# Minibinder swaps against interleukin-1 receptor-associated kinase-a

The target is interleukin-1 receptor-associated kinase-a from Plakobranchidae, possibly a single domain of it.

Target sequence: MYSLNKGKTMSSSQWGSLSSGSKTKAKDSIANKSLCEIDYSVTLALIRNMDCDNGWIELASKCQYIAQQIFRLKEMRYKPNGSPTDTLLWELGCEGYKVKDLYEKLKEIRRLREVEILEEYGNVSDF

Starting binder: QQKAEKILEAGKKWLKRRAEYVLKDFDPNSPTYQLLMDRLDEIANSSDYSPEFQKLAQNLKIKLEKKAEKAQQQ

Nothing here is measured: every structure and outcome is a computed prediction.

## Helix 1 and the target's Tyr40, Cys94 and Glu95

There is reason to expect that Arg18Pro makes binding much weaker than in the starting design, the first incumbent. In binder helix 1, Arg18 packs against and hydrogen-bonds to target Tyr40 and forms a salt bridge with target Asp86. The mutant has no reliable placement on the target. Proline cannot supply those polar contacts and probably distorts the helix too.

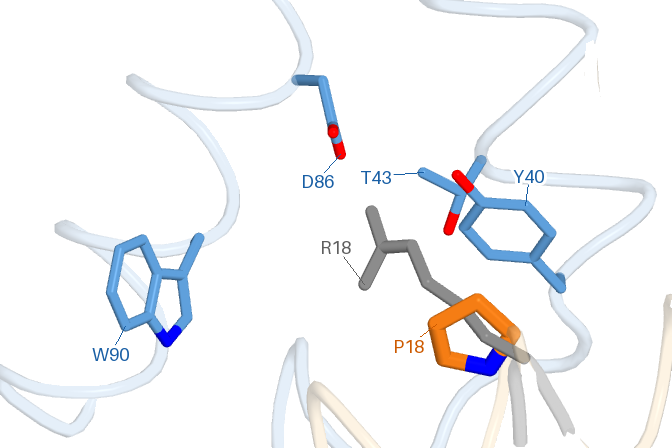
Arg18Pro near target Tyr40, Thr43, Asp86 and Trp90, with the old side chain gray, the new one orange and target residues blue. The close-ups each come from a single predicted structure, whose polar contacts are dashed; the description keeps to bonds found in a majority of the models.

Quick pass on Lys3Glu: it seems to hurt predicted binding badly. Lys3, near the start of helix 1, forms a salt bridge with target Glu95. The swap would put two negative charges together, which may explain why no convincing complex emerges.

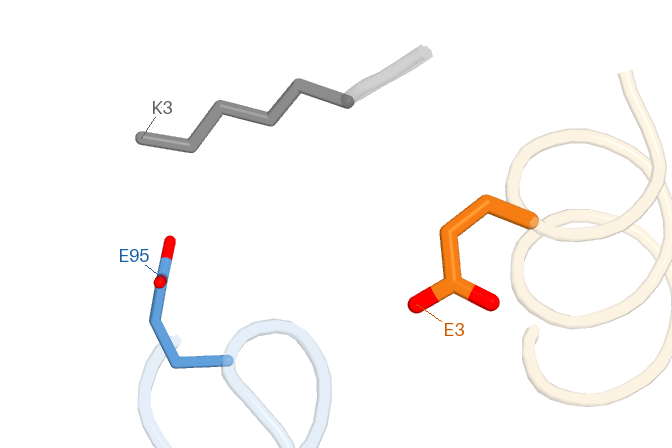
Lys3Glu beside target Glu95, with the mutant laid onto the earlier pose.

Arg18Ser likely disfavors complex formation, and heavily so in the model. Again the docking is uncertain. Serine is too short to replace the binder arginine's reach to target Asp86, and this design apparently cannot spare it.

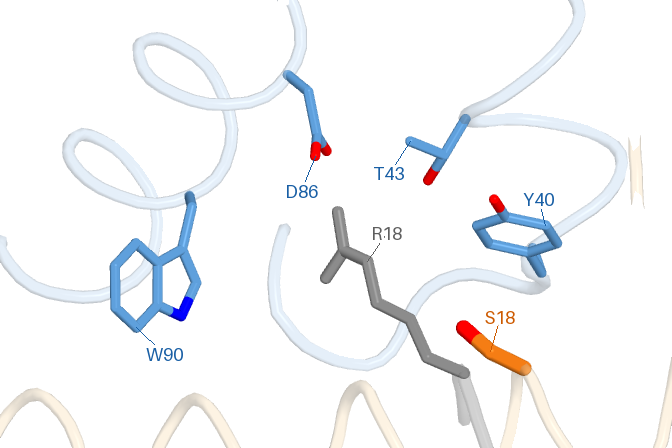
Arg18Ser near target Tyr40, Thr43, Asp86 and Trp90.

Against the target, the Ala10Asn mutant is predicted to perform far better than the incumbent, and replaces it. Ala10 in helix 1 packs against target Cys36 and Cys94. Asparagine keeps both contacts and adds a hydrogen bond to the Cys94 backbone. Binder Lys6 also gains a bond to the target Glu95 backbone, and binder Tyr49 one to target Trp90. The amide plausibly anchors the helix where a methyl group could only touch.

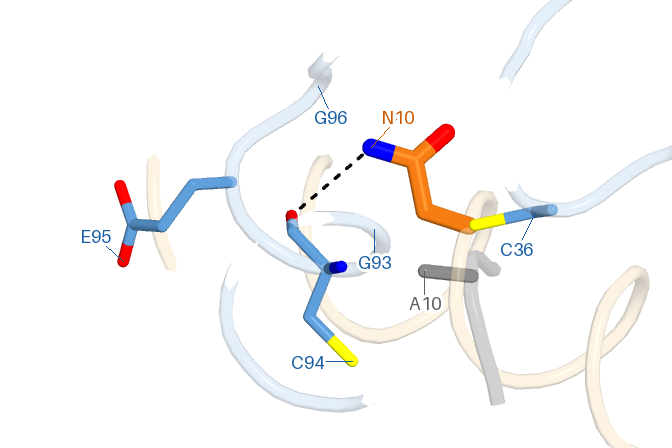
Ala10Asn among target Cys36, Gly93, Cys94, Glu95 and Gly96.

Tried Asn10Ser; binding drops sharply, per the model. Serine still touches target Cys94 but loses the backbone hydrogen bond and the contact with target Cys36. Binder Lys6 loses its backbone bond as well. Polarity alone appears insufficient without the length to reach a partner.

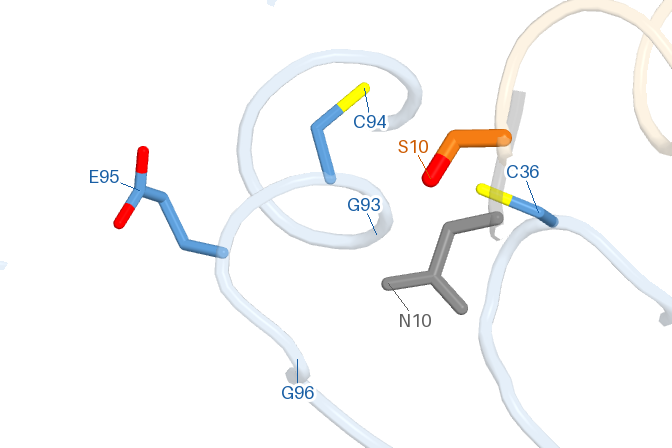
Asn10Ser among target Cys36, Gly93, Cys94, Glu95 and Gly96.

## Helix 2 and the target's Asn81 loop

There is reason to expect that Leu35Phe makes binding much weaker. In helix 2, the leucine only grazes target Tyr40, Asn81 and Asp86, whereas phenylalanine packs against target Leu44, Ile47, Asn81 and Ser83. However, binder Lys6 and Asn10 both lose their bonds to the target backbone. The ring may win its local contacts by shifting the binder off better ones.

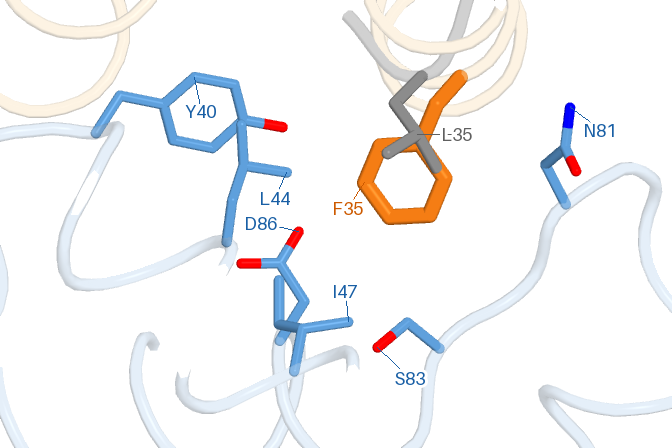
Leu35Phe near target Tyr40, Leu44, Ile47, Asn81, Ser83 and Asp86, with the old binder laid onto the new pose.

Quick pass on Asp38Phe: it seems to help predicted binding, and the mutant becomes the incumbent. Binder Asp38, a turn further along helix 2, hardly reaches target Asn81. Phenylalanine lies against target Met76, Lys79, Asn81 and Gly82, while binder Arg39 gains contact with target Thr87. Methionine and the hydrocarbon stem of lysine plausibly suit an aromatic ring better than a short carboxylate.

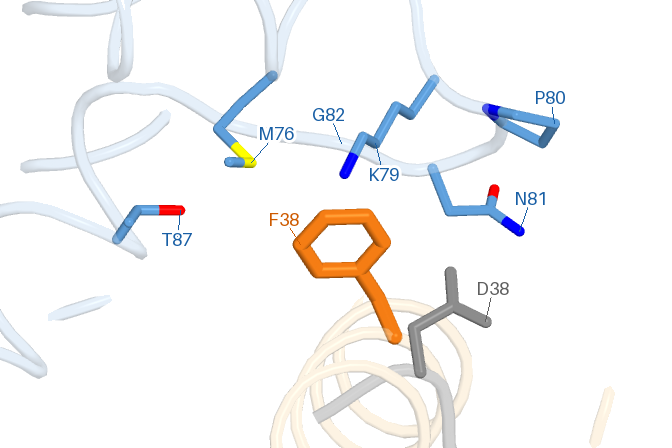
Asp38Phe against target Met76, Lys79, Pro80, Asn81, Gly82 and Thr87.

## Around the target's Asp86 and Trp90

Lys3Arg/Arg18Ser likely favors complex formation, by prediction, and is carried forward with Asn10 and Phe38. Binder Arg3 preserves the salt bridge to target Glu95. Ser18 still touches target Tyr40 but gives up the salt bridge to Asp86 and a hydrogen bond to Thr43. Binder Arg17 rearranges, bonding to the backbone of target Leu35 and packing against Cys36.

Neither swap can be credited alone. Arg18Ser fared very poorly in the starting design, so its effect evidently depends on context; perhaps the contacts acquired since make Arg18 dispensable.

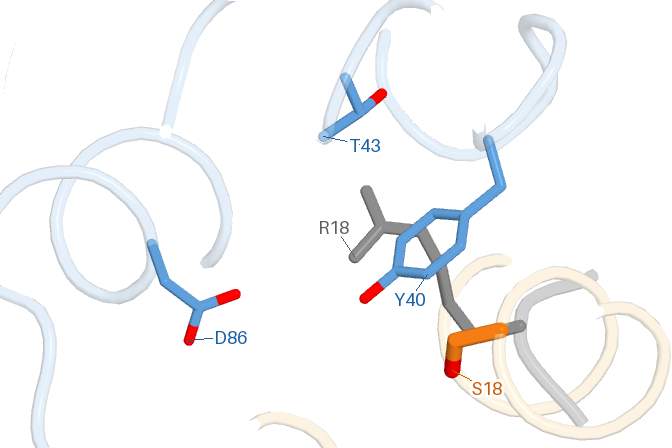
Arg18Ser near target Tyr40, Thr43 and Asp86.

Against the target, the Arg39Leu mutant is predicted to perform far worse than the incumbent. Arg39 in helix 2 forms a salt bridge with target Asp86, hydrogen-bonds to Thr87 and packs against Thr87 and Trp90. With leucine, the model finds no dependable arrangement. A hydrophobic side chain cannot make the polar contacts, and with binder Arg18 gone, this is probably the last charge partner for Asp86.

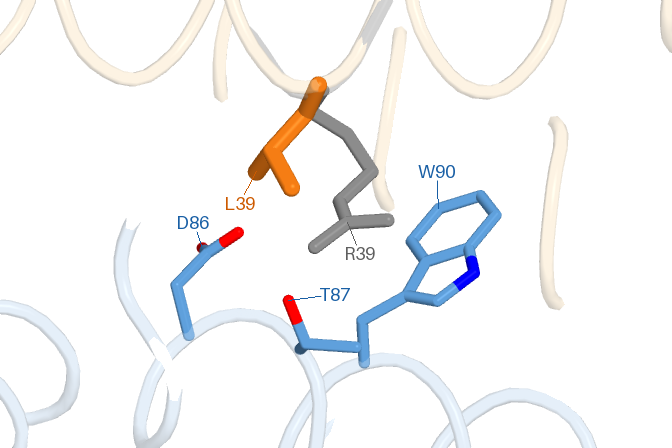
Arg39Leu near target Asp86, Thr87 and Trp90, with the mutant laid onto the earlier pose.

Tried Gly11Thr; binding drops, per the model. Gly11 in helix 1 just brushes target Trp90 and Cys94. Threonine packs against Trp90, but binder Glu42 loses contact with target Met76 and Lys79. The branched side chain may crowd a close approach, though the contacts do not settle this.

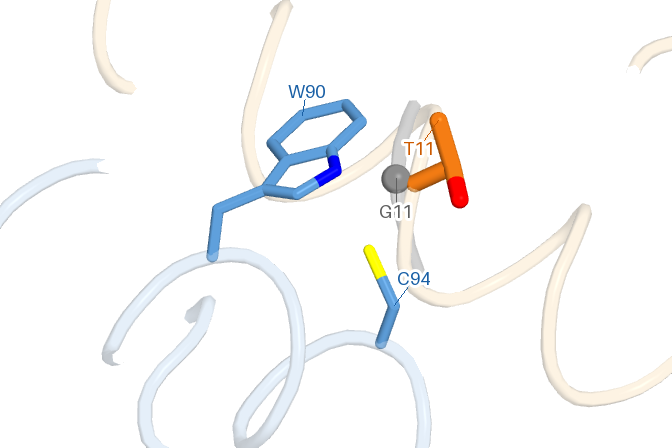
Gly11Thr beside target Trp90 and Cys94.

## The edges of the interface

There is reason to expect that Tyr21Trp/Phe38Lys makes binding much weaker. Tyr21 in helix 1 rests on target Tyr40, Ser41 and Leu44; tryptophan touches only target Asp39. Binder Lys38 packs against target Asn81 and bonds to its backbone, but abandons Met76, Lys79 and Gly82. Both positions lose packing, so either or both could be responsible.

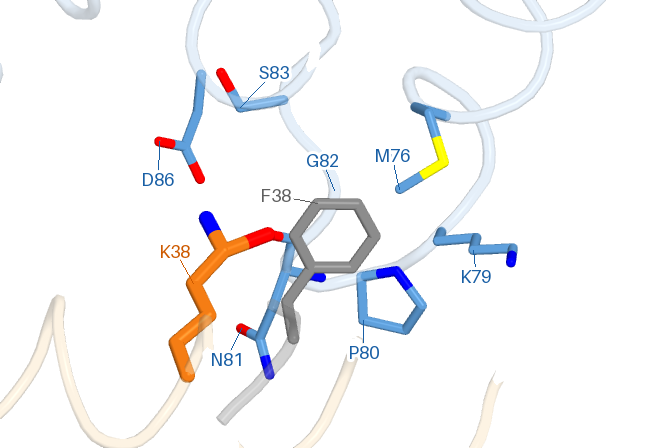
Phe38Lys near target Met76, Lys79, Asn81, Gly82 and Asp86.

Quick pass on Ile7Leu/Ile43Val: it seems binding-neutral in the prediction, and the incumbent stays. Binder position 7 in helix 1 still packs against target Cys94, and position 43 in helix 2 against target Trp90. These conservative swaps appear to preserve the hydrophobic fit. Binder Glu42 again loses its packing against target Met76 and Lys79, here without evident cost.

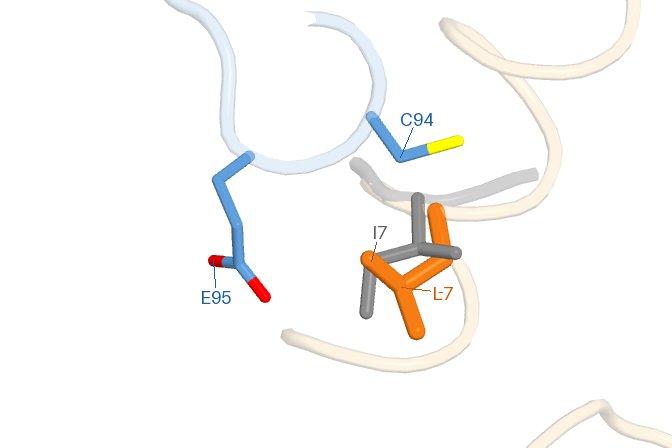
Ile7Leu near target Cys94 and Glu95, with the old binder laid onto the new pose.

## The target's Glu37 loop and the face around Asp86

Arg17Asn likely leaves complex formation unaffected, according to the model, and is not kept. In helix 1, Arg17 hydrogen-bonds to target Thr43 and the backbone of target Leu35 and Ile38, and packs against Cys36, Glu37 and Tyr40. Asparagine bonds to the backbone of Cys36 and Ile38 and still touches Glu37. Gripping the loop backbone may matter more than carrying a positive charge.

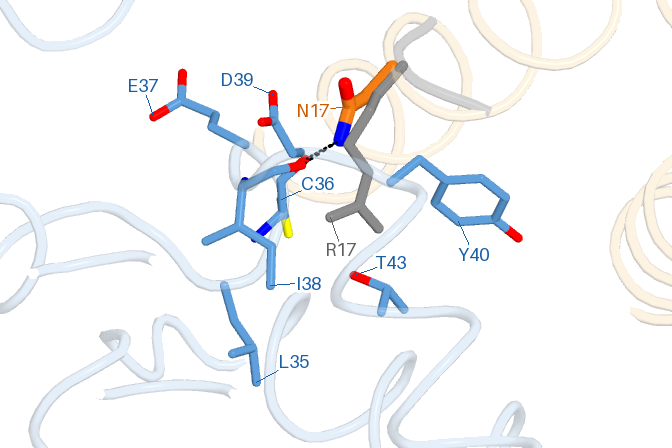
Arg17Asn along target Leu35, Cys36, Glu37, Ile38, Tyr40 and Thr43.

Against the target, the Phe38Met/Arg39Ala mutant is predicted to perform far worse than the incumbent, with no trustworthy docking. It removes the binder's ring beside target Met76 and its salt bridge to target Asp86. Losing Arg39 could suffice, as Arg39Leu suggests, so little can be said about methionine at 38.

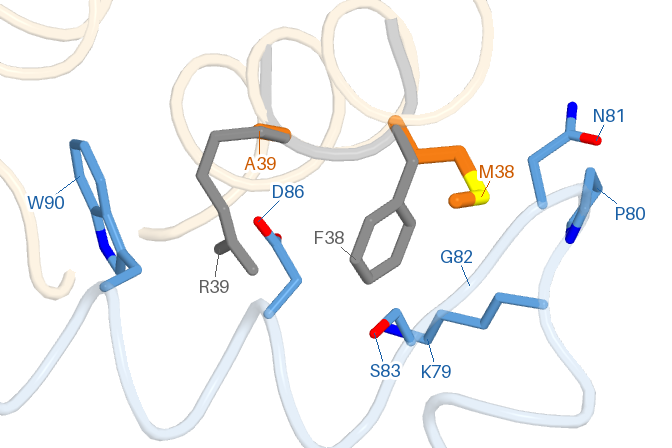
Phe38Met/Arg39Ala near target Lys79, Asn81, Asp86 and Trp90, with the mutant laid onto the earlier pose.

Tried Leu15Val/Arg17Glu; binding falls steeply, per the model. Binder Val15 keeps the leucine's contact with target Trp90. Binder Glu17 retains only packing against target Glu37, with none of the arginine's hydrogen bonds. A carboxylate cannot donate to backbone carbonyls and may be repelled by Glu37. That makes it the likelier cause, although valine, a poorer helix former, could contribute.

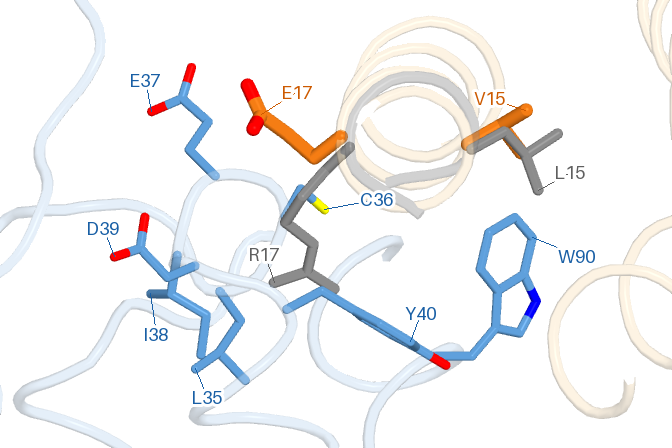
Leu15Val/Arg17Glu near target Leu35, Cys36, Glu37, Ile38, Tyr40 and Trp90.

There is reason to expect that Asn10Glu makes binding neither stronger nor weaker, so Asn10 stays. Glutamate still packs against target Cys94 and trades the bond to its backbone for one to target Ser34. Unlike serine, it reaches an alternative partner, which may explain why it is tolerated.

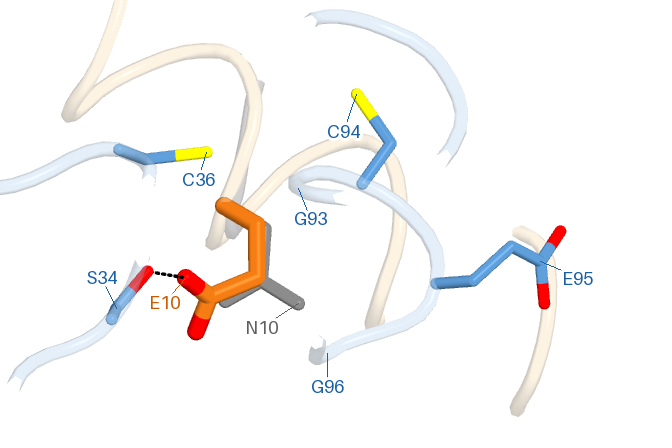
Asn10Glu among target Ser34, Cys36, Gly93, Cys94 and Glu95.

Quick pass on Gln34Arg/Leu35Ala: predicted binding seems about unchanged, and the incumbent stands. In helix 2, arginine touches target Asn81 as glutamine does, while alanine nearly loses the leucine's contact with target Asp86. Neither original side chain appears essential.

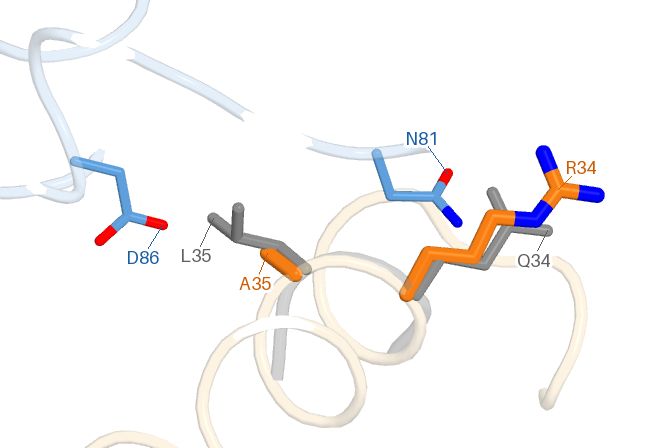
Gln34Arg/Leu35Ala near target Asn81 and Asp86, with the old binder laid onto the new pose.

## The whole interface

The best design overall carries Lys3Arg/Ala10Asn/Arg18Ser/Asp38Phe. It is predicted to bind far better than the starting design, with a confidently modelled interface.

Final binder: QQRAEKILENGKKWLKRSAEYVLKDFDPNSPTYQLLMFRLDEIANSSDYSPEFQKLAQNLKIKLEKKAEKAQQQ

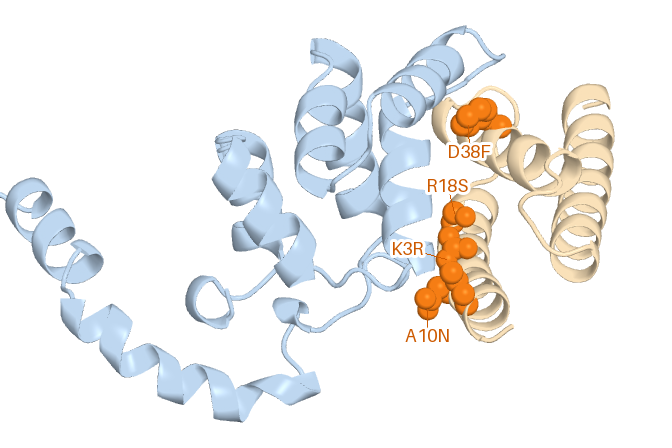
The final complex, with the target pale blue, the binder pale orange and side chains that differ from the start as orange spheres.

On binder helix 1, the predictions favor a positive residue at 3 facing target Glu95, and a polar side chain at 10 long enough to hydrogen-bond while packing against target Cys94. Position 17 does well with arginine or asparagine bonding to the target's Glu37 loop. On helix 2, they favor phenylalanine at 38 against target Met76 and Lys79, and arginine at 39 for target Asp86, Thr87 and Trp90.

Binder Trp14, never swapped, packs against target Cys36, Thr43, Leu89 and Trp90, and binder Tyr21 covers target Tyr40, Ser41 and Leu44. Binder positions 7 and 43 accept similar aliphatic residues, and 34 and 35 allow some latitude. Serine at 18 is supported only alongside the other retained swaps.

The predictions argue against an acid at binder position 3 and probably 17, proline at 18, serine at 10, threonine at 11, phenylalanine at 35 and loss of Arg39. Extra bulk appears useful where it fills open surface without displacing existing hydrogen bonds.